Biochemist: Which surface of the target does this antibody Fv cover?

Structural biologist: It covers a helical face and the C-terminal tail of an ArnR1-like winged helix-turn-helix domain-containing protein from Nitrososphaerota. All structures and outcomes here are computed predictions, not measurements.

Biochemist: The target sequence is: MMSERKNNRGKIQIMGDVLELATSGIKKTHIMYKANLSYEQVHLYLSELIEKNLIAQDTSQNGVVYRTTDKGREFLLYYTRIVEFLEEPRVELSTPYVRM

The starting design is: VH: QVQLVESGGGVVRPGRSLRLSCAASGFTFSSYDMNWVRQAPGKGLEWVAYISYDGSEKYYRDSVKGRFTISRDDSKNTLYLQMNSLRTEDTAVYYCAREFITRLRFLPIFEGLDVWGLGTTVTVSS VL: DIVMTQSPLSLSVTPGEPASISCRSSQSLLGSNGFTVLDWYLQKPGHSPQLLIYLAISRASGVPDRFSGSGSGTEYTLKISRVEAEDVGVYYCMQSPYWPLTFGQGTKLEIK

Predicted structure:
């Protein structure tokens, strides 16, 4: 049978994408948009990440924000070493990151 | 195996120029951001200048802006520091240092100045 | 500029005993990427600096596990659980979220 309409990411890459987006706190709808996930997908990934204590749900007067935990940041550091080990090409960031 | 070797240091009078070189080997030079860091005799470390992996961004400490120019030639695996209008306070050992940044899809991960050269000595005196 | 203040500036340690070095920044080192970006370097006598710790807590490749980093916000600590003779040198903290990059003054570690 044929391939998907878009890039097929593995589960670990999708978890990485979500954890990157949530490092400074993010709402579910922004995760959906930026990580290109359906409502059902983002729900399933967030549930798993919360269960594994890689992301935390923080409720405030401005709604629900998801934030990467210390363990989630550690996951990202291990993921970074896997990317380096595989010698993947540098990718251009979606938004250029610069020091202030 | 990974190595940085500086050269071009020397003794010069104030107002003169020097060009430092940093030869890189054992890694893909064009993939790394690079820095110059200096150390005056008996003093601590002082950051001098930065150049991004693609050369599109350059930053300098205020005391060298307008006098120093950082550049890179990826075909020669070499980092440069052109130092004009040298002053006695520029006297130091100059190190080149590789900056390890892994750029994930959304974020850079800054992993420090992970490789340093041997240093080259610049002495500016009358 | 972000001022990095180390304490103590010098310490003398009996081999096998622990050592602790503090670094304080004039403002938070939490980067916009959500990581605290604070490095530790060791310069052994007669040598170039070498990276020990990055992102406040992560050991660089080849660094023994007797070295550990901790801290957040403006307060950071480097600990050596059991000092060995090879640990002699000057330790520097460095911040990189802000231009210009700035180092602490250095802490000289000696063996008694």
């Amino acid at each position: 049978m044929m391939s998907e309409r878009k890039n097929n990411r593995g589960k670990i890459q999708i978890m990485g994408d979500v954890l990157e987006l949530a490092t400074s706190g993010i709402k579910k709808t922004h995760i959906m948009y930026k990580a290109n996930l359906s409502y059902e997908q983002v729900h399933l990934y967030l549930s798993e990440l919360i269960e594994k204590n890689l992301i935390a749900q923080d409720t405030s007067q401005n709604g629900v924000v998801y934030r990467t935990t210390d363990k989630g940041r550690e996951f990202l550091l291990y993921y970074t070493r896997i990317v380096e080990f595989l010698e993947e090409p540098r990718v251009e960031l979606s938004t250029p990151y610069v020091r202030m | 195996q990974v190595q940085l070797v500086e050269s071009g240091g020397g003794v010069v009078r104030p107002g003169r120029s020097l060009r430092l070189s940093c030869a890189a080997s054992g890694f893909t030079f064009s993939s790394y951001d690079m820095n110059w860091v200096r150390q005056a005799p008996g003093k601590g470390l002082e950051w001098v200048a930065y150049i991004s992996y693609d050369g599109s961004e350059k930053y300098y400490r205020d005391s060298v802006k307008g006098r120093f120019t950082i550049s890179r030639d990826d075909s020669k695996n070499t980092l440069y520091l052109q130092m004009n209008s040298l002053r006695t306070e520029d006297t130091a050992v100059y190190y080149c240092a590789r900056e390890f940044i892994t750029r994930l899809r959304f974020l850079p991960i800054f992993e420090g100045l992970d490789v340093w050269g041997l240093g080259t000595t610049v002495t500016v005196s009358s | 500029d972000i001022v990095m203040t180390q304490s103590p500036l010098s310490l003398s340690v009996t081999p096998g005993e622990p050592a602790s070095i503090s670094c304080r920044s004039s403002q938070s080192l939490l980067g916009s990427n959500g990581f605290t970006v604070l490095d530790w370097y060791l310069q052994k006598p007669g040598h170039s600096p070498q990276l020990l710790i990055y992102l406040a807590i992560s050991r660089a490749s080849g660094v023994p596990d007797r070295f550990s980093g901790s801290g957040s916000g403006t307060e950071y600590t480097l600990k050596i659980s059991r000092v060995e003779a090879e640990d002699v040198g000057v330790y520097y903290c460095m911040q990189s979220p802000y231009w210009p990059l700035t180092f602490g003054q250095g802490t000289k570690l000696e063996i008694k």

Numbering is sequential along each chain, and binder residues are marked VH or VL. Following S to R at position 32 of VL, how does binding compare with this baseline?

Structural biologist: It is predicted to be comparable, so serine stays. Both CDR-L1 residues make a backbone hydrogen bond with target S24 and touch Y97. Arginine adds a backbone bond with target Y97 and contact with M100, without evident benefit.

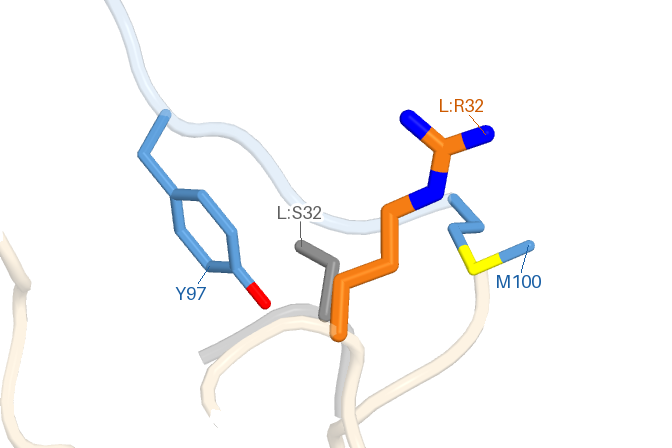
S to R at VL position 32 is shown near target Y97 and M100, with the old side chain gray, the new orange and target residues blue. In every panel, a dashed line is a polar contact in that particular model; the text counts only contacts that most of the models share.

Biochemist: Is the candidate with R to F at position 105 of VH a poorer binder?

Structural biologist: Yes, far poorer in the prediction. This CDR-H3 arginine forms a salt bridge with target D17 and backbone hydrogen bonds with E20 and S94. The candidate has no reliable placement, plausibly because phenylalanine cannot pair with that acidic patch.

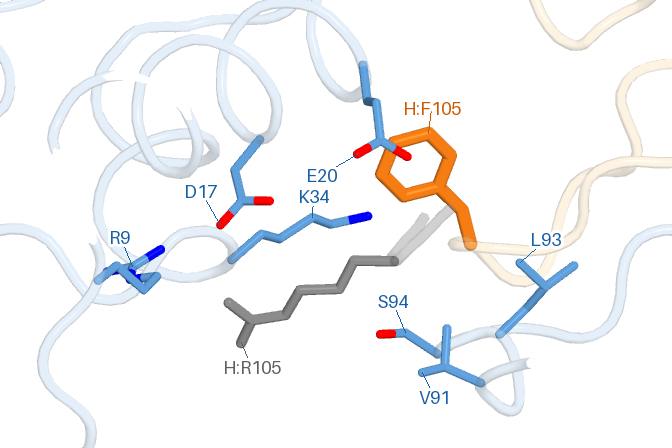
R to F at VH position 105 is overlaid on the baseline pose near target D17 and E20.

Biochemist: What's the outcome of that same substitution plus S to D at position 96 of VL?

Structural biologist: A large predicted reduction, with no dependable pose. The CDR-L3 serine makes a backbone hydrogen bond with target R99. Replacing VH R105 is already damaging alone, so aspartate's effect is unclear.

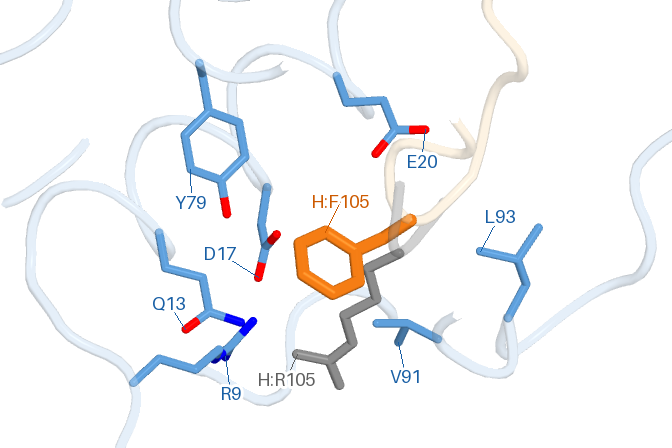
R to F at VH position 105 is shown near target R9, D17 and E20.

Biochemist: Following F to S at position 100 and F to V at position 106, both in VH, how does binding compare?

Structural biologist: It is predicted to be far worse. VH F100 rests against target E84, and VH F106 against target D17, E20, L21 and S94. Smaller side chains probably leave gaps, but the new arrangement is uncertain and neither substitution is isolated.

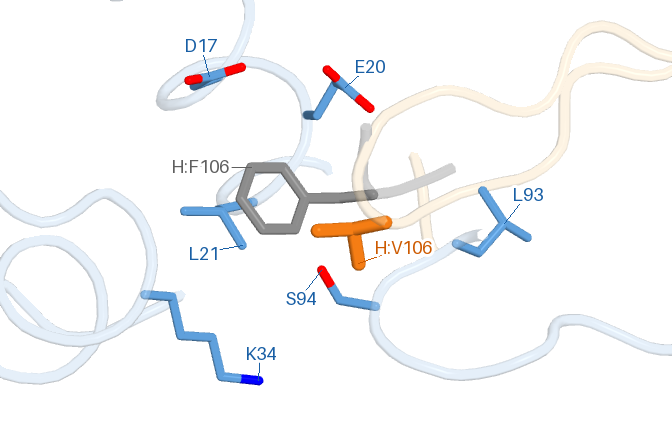
F to V at VH position 106 is overlaid on the baseline pose near target D17, E20 and L21.

Biochemist: Does F to P at position 110 of VH make a poorer binder?

Structural biologist: No, a better one by prediction, and it becomes the baseline. Both residues touch target Y97, so contacts don't explain the gain. Proline may help hold CDR-H3 in a suitable shape.

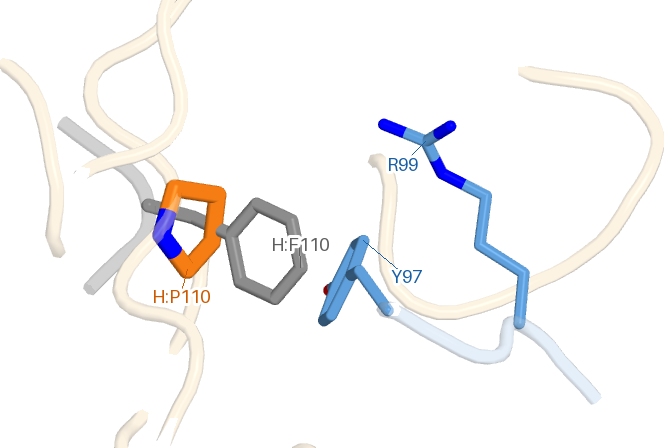
F to P at VH position 110 is shown near target Y97 and R99.

Biochemist: What comes of T to L at position 102 of VH with P to W at position 97 of VL?

Structural biologist: A large drop in modelled binding. Leucine still touches target T80 but lacks the hydroxyl for threonine's hydrogen bond to E84. Tryptophan keeps the backbone bond with target M100. Elsewhere, VL G34 gains a bond to target R73, while CDR-H3 loses packing against target Y79, V83 and K34. Either substitution could be responsible.

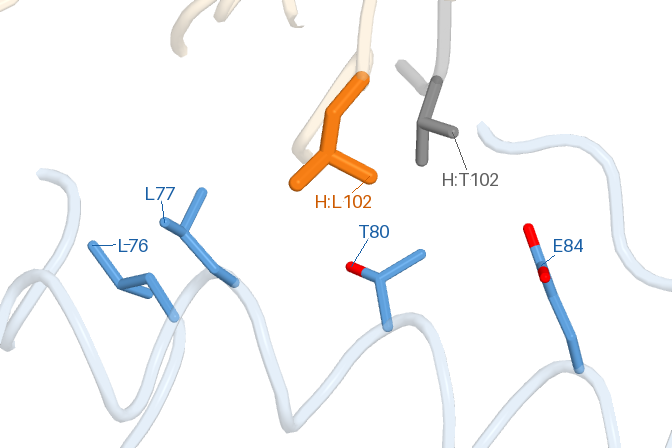
T to L at VH position 102 is shown near target T80 and E84.

Biochemist: After L to N at position 107 of VH, how does the candidate compare?

Structural biologist: It is expected to bind far worse. Asparagine keeps the backbone hydrogen bond with target E20 but loses leucine's packing against E20 and T23. That suggests a need for nonpolar contact with the carbon atoms of these polar residues.

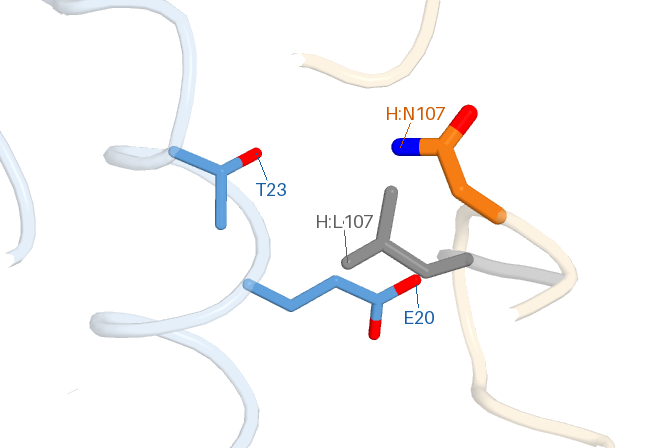
L to N at VH position 107 is shown near target E20 and T23.

Biochemist: Is the candidate with P to Y at position 108 of VH a poorer binder?

Structural biologist: No, it is predicted to be equivalent, and proline stays. Proline touches target T95 and Y97, whereas tyrosine meets L93, P96 and Y97. The tail seems to accommodate either shape.

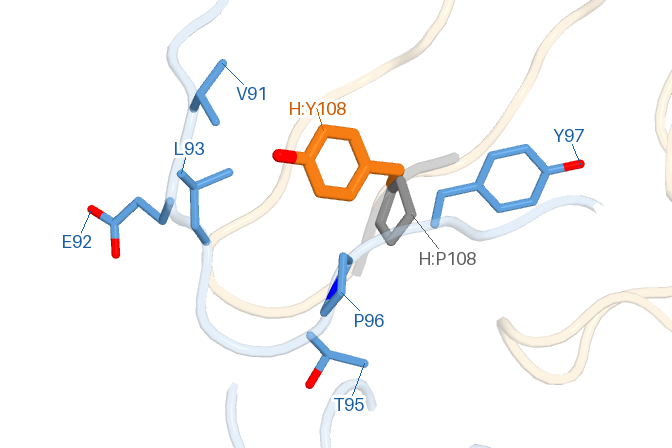
P to Y at VH position 108 is shown near target L93, P96 and Y97.

Biochemist: What's the outcome of L to H at position 107 of VH with L to F at position 55 of VL?

Structural biologist: A large computed reduction, with no trustworthy pose. VL L55, in CDR-L2, only grazes target L77. Polar histidine may disrupt packing against target E20 and T23, though phenylalanine could also contribute.

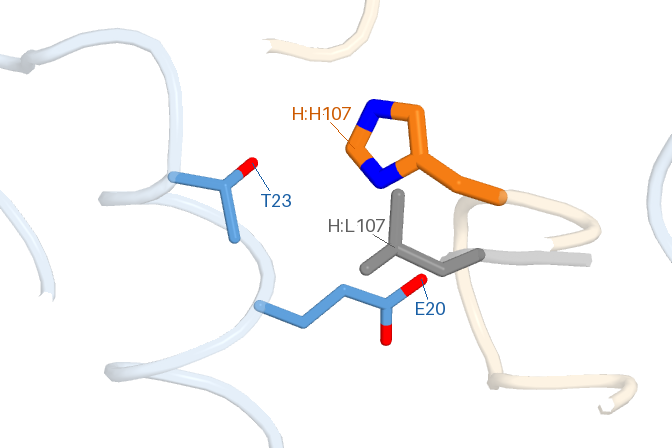
L to H at VH position 107 is shown near target E20 and T23.

Biochemist: Following L to I at position 104 and F to Y at position 106, both in VH, how does binding compare?

Structural biologist: It is modelled as far worse, and the placement is unresolved. VH L104 nestles among target E20, Y79, T80 and V83, while VH F106 lies against target D17, E20, L21 and K34. Shifted branching or an added hydroxyl may be too much for a close fit.

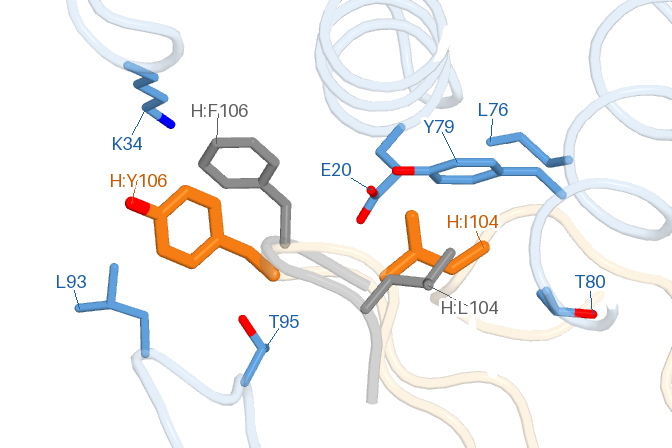
L to I at VH position 104 and F to Y at 106 are overlaid on the baseline pose near target E20, K34 and Y79.

Biochemist: Do L to M at position 104 and L to E at position 107, both in VH, make a poorer binder?

Structural biologist: Yes, far poorer by prediction, without a reliable pose. Both leucines contact target E20, which might repel glutamate. Methionine's share is unknown.

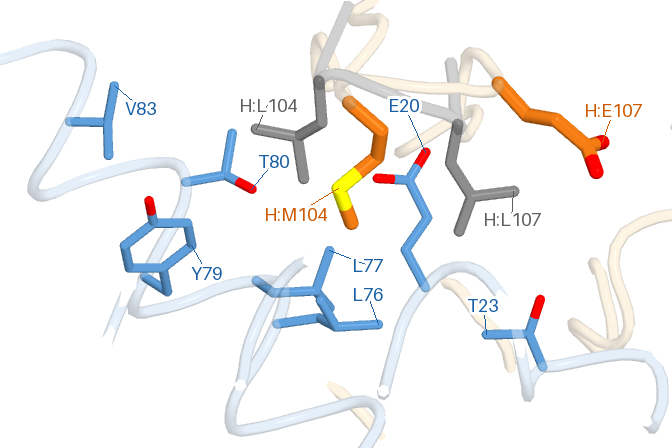
L to M at VH position 104 and L to E at 107 are shown near target E20, T23 and T80.

Biochemist: What results from F to D at position 35 and Y to D at position 54, both in VL?

Structural biologist: A large predicted loss, with uncertain geometry. VL F35 covers target R73, L76 and L77, and VL Y54, in the framework, hydrogen-bonds to target R81. Aspartates complement arginines in charge but probably cannot replace the rings' reach and surface.

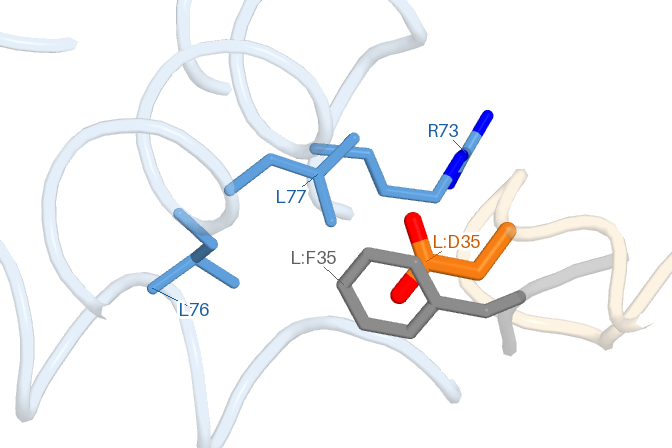
F to D at VL position 35 is overlaid on the baseline pose near target R73, L76 and L77.

Biochemist: With F to Q at position 35 and V to F at position 37, both in VL, how does binding compare?

Structural biologist: It is computed to be far worse, with no settled pose. Glutamine removes the ring beside target L76 and L77, and phenylalanine adds bulk where valine just brushes target Y97. Either might disturb CDR-L1.

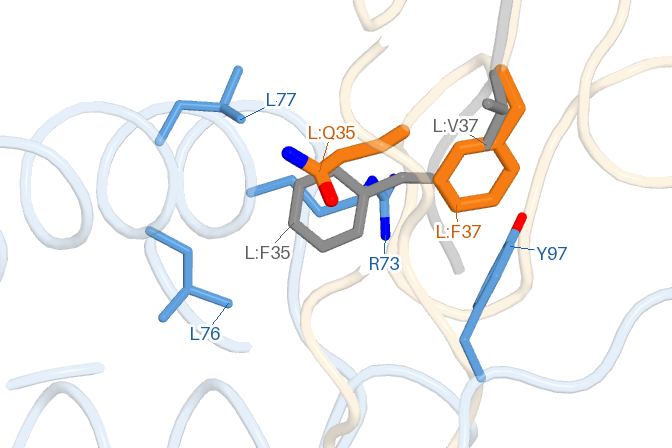
F to Q at VL position 35 and V to F at 37 are overlaid on the baseline pose near target L76, L77 and Y97.

Biochemist: Does Y to D at position 50 of VH give a poorer binder?

Structural biologist: No, an equivalent one in the prediction, so tyrosine stays. Both CDR-H2 residues only skim target R99, and no salt bridge forms. VH F106 loses contact with target K34 at no apparent cost.

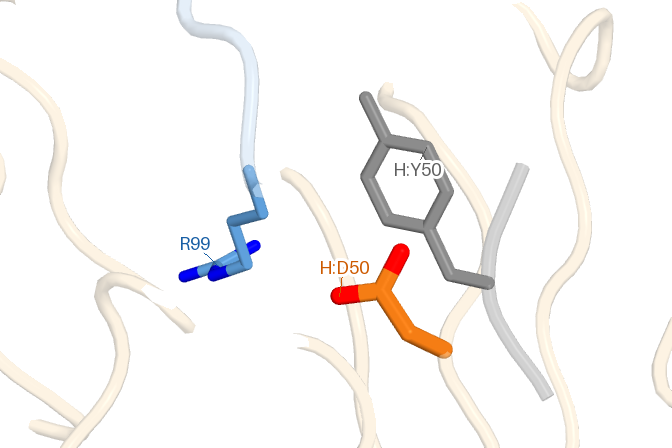
Y to D at VH position 50 is shown near target R99.

Biochemist: What's the outcome of L to V at position 104 of VH?

Structural biologist: A large reduction in predicted binding. The new contacts are uncertain, but valine is shorter and branches nearer the backbone, so it may not fill leucine's space among target Y79, T80 and V83.

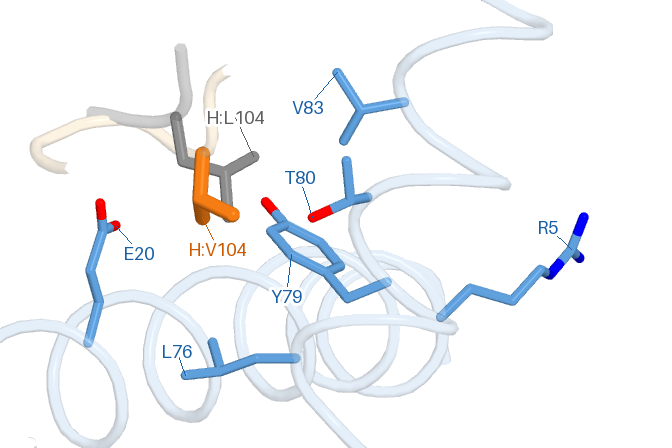
L to V at VH position 104 is shown near target Y79, T80 and V83.

Biochemist: Following L to N at position 104 of VH and P to W at position 97 of VL, how does binding compare?

Structural biologist: It is expected to be far worse, with no credible placement. Asparagine probably suits leucine's largely nonpolar niche poorly, though tryptophan's effect beside target M100 cannot be separated out.

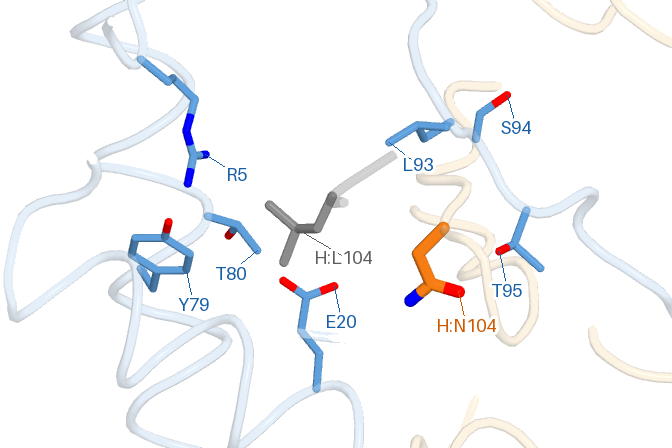
L to N at VH position 104 is overlaid on the baseline pose near target E20, Y79 and T80.

Biochemist: Do P to A at position 108 of VH and S to R at position 32 of VL make a poorer binder?

Structural biologist: No, a better one by prediction, and both enter the baseline. Alanine keeps contact with target Y97 but gives up T95. Arginine makes a backbone hydrogen bond with target S24 and leans on M100, both of which serine hardly reaches in the preceding baseline. Since arginine alone is neutral in the starting design, the gain could reflect alanine, the pairing or the presence of VH P110.

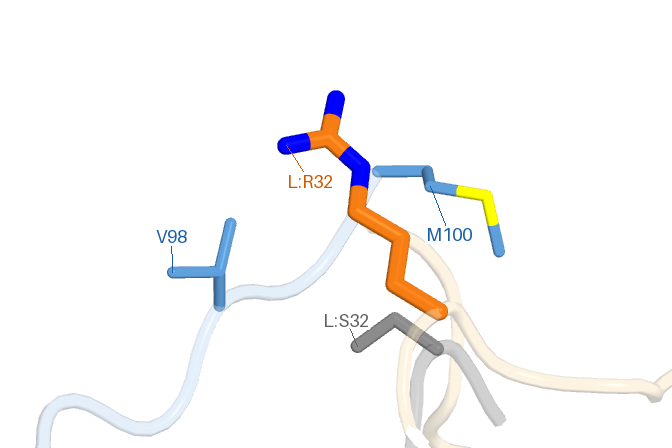
S to R at VL position 32 is shown near target V98 and M100.

Biochemist: What's the outcome of L to Y at position 107 of VH?

Structural biologist: A large predicted reduction. Tyrosine keeps the bond and packing with target E20 but loses T23, and the binder's backbone bonds from VH R105 to target T95 and from VL R32 to target S24 disappear. The ring may be too bulky here.

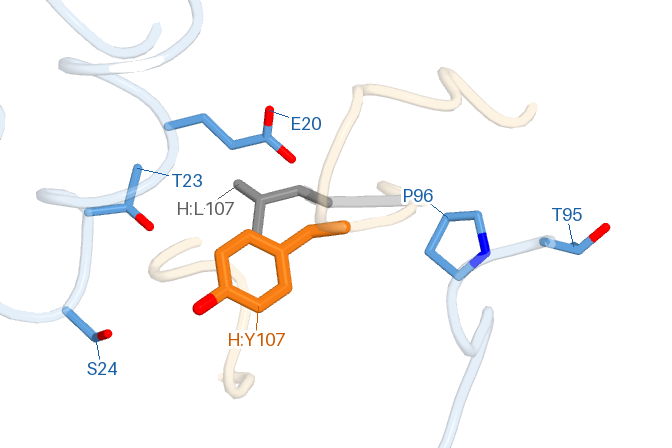
L to Y at VH position 107 is shown near target E20, T23 and S24.

Biochemist: Which candidate ranks best overall?

Structural biologist: The one carrying VH A108, VH P110 and VL R32, which is predicted to bind far better than the start: VH: QVQLVESGGGVVRPGRSLRLSCAASGFTFSSYDMNWVRQAPGKGLEWVAYISYDGSEKYYRDSVKGRFTISRDDSKNTLYLQMNSLRTEDTAVYYCAREFITRLRFLAIPEGLDVWGLGTTVTVSS VL: DIVMTQSPLSLSVTPGEPASISCRSSQSLLGRNGFTVLDWYLQKPGHSPQLLIYLAISRASGVPDRFSGSGSGTEYTLKISRVEAEDVGVYYCMQSPYWPLTFGQGTKLEIK

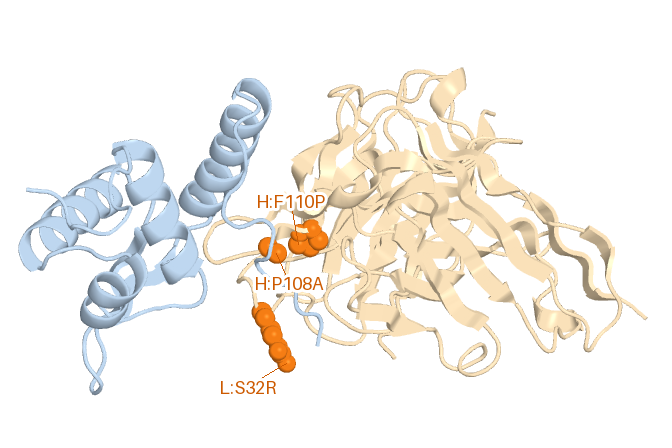
The final complex shows the target in pale blue and the binder in pale orange, with side chains changed from the start as orange spheres.

Biochemist: What does this target want from a binder?

Structural biologist: The predictions favor a close-fitting CDR-H3 against the helices. That means VH L104 beside target E20 and T80, VH R105 paired with target D17, and VH L107 against target E20 and T23. Aromatic VH F106, VL F35 and VL Y54 also look worth keeping, though that evidence comes from paired substitutions. Along the tail, VH E99 pairs with target R99, and CDR-L3 makes backbone bonds with target R99 and M100.

The predictions leave more freedom near target Y97, favoring proline at VH 110 and, with it, alanine at VH 108 together with arginine at VL 32. They argue against shortening VH L104, trading the charge of VH R105 for a ring, or putting polar or bulky aromatic side chains at VH 107.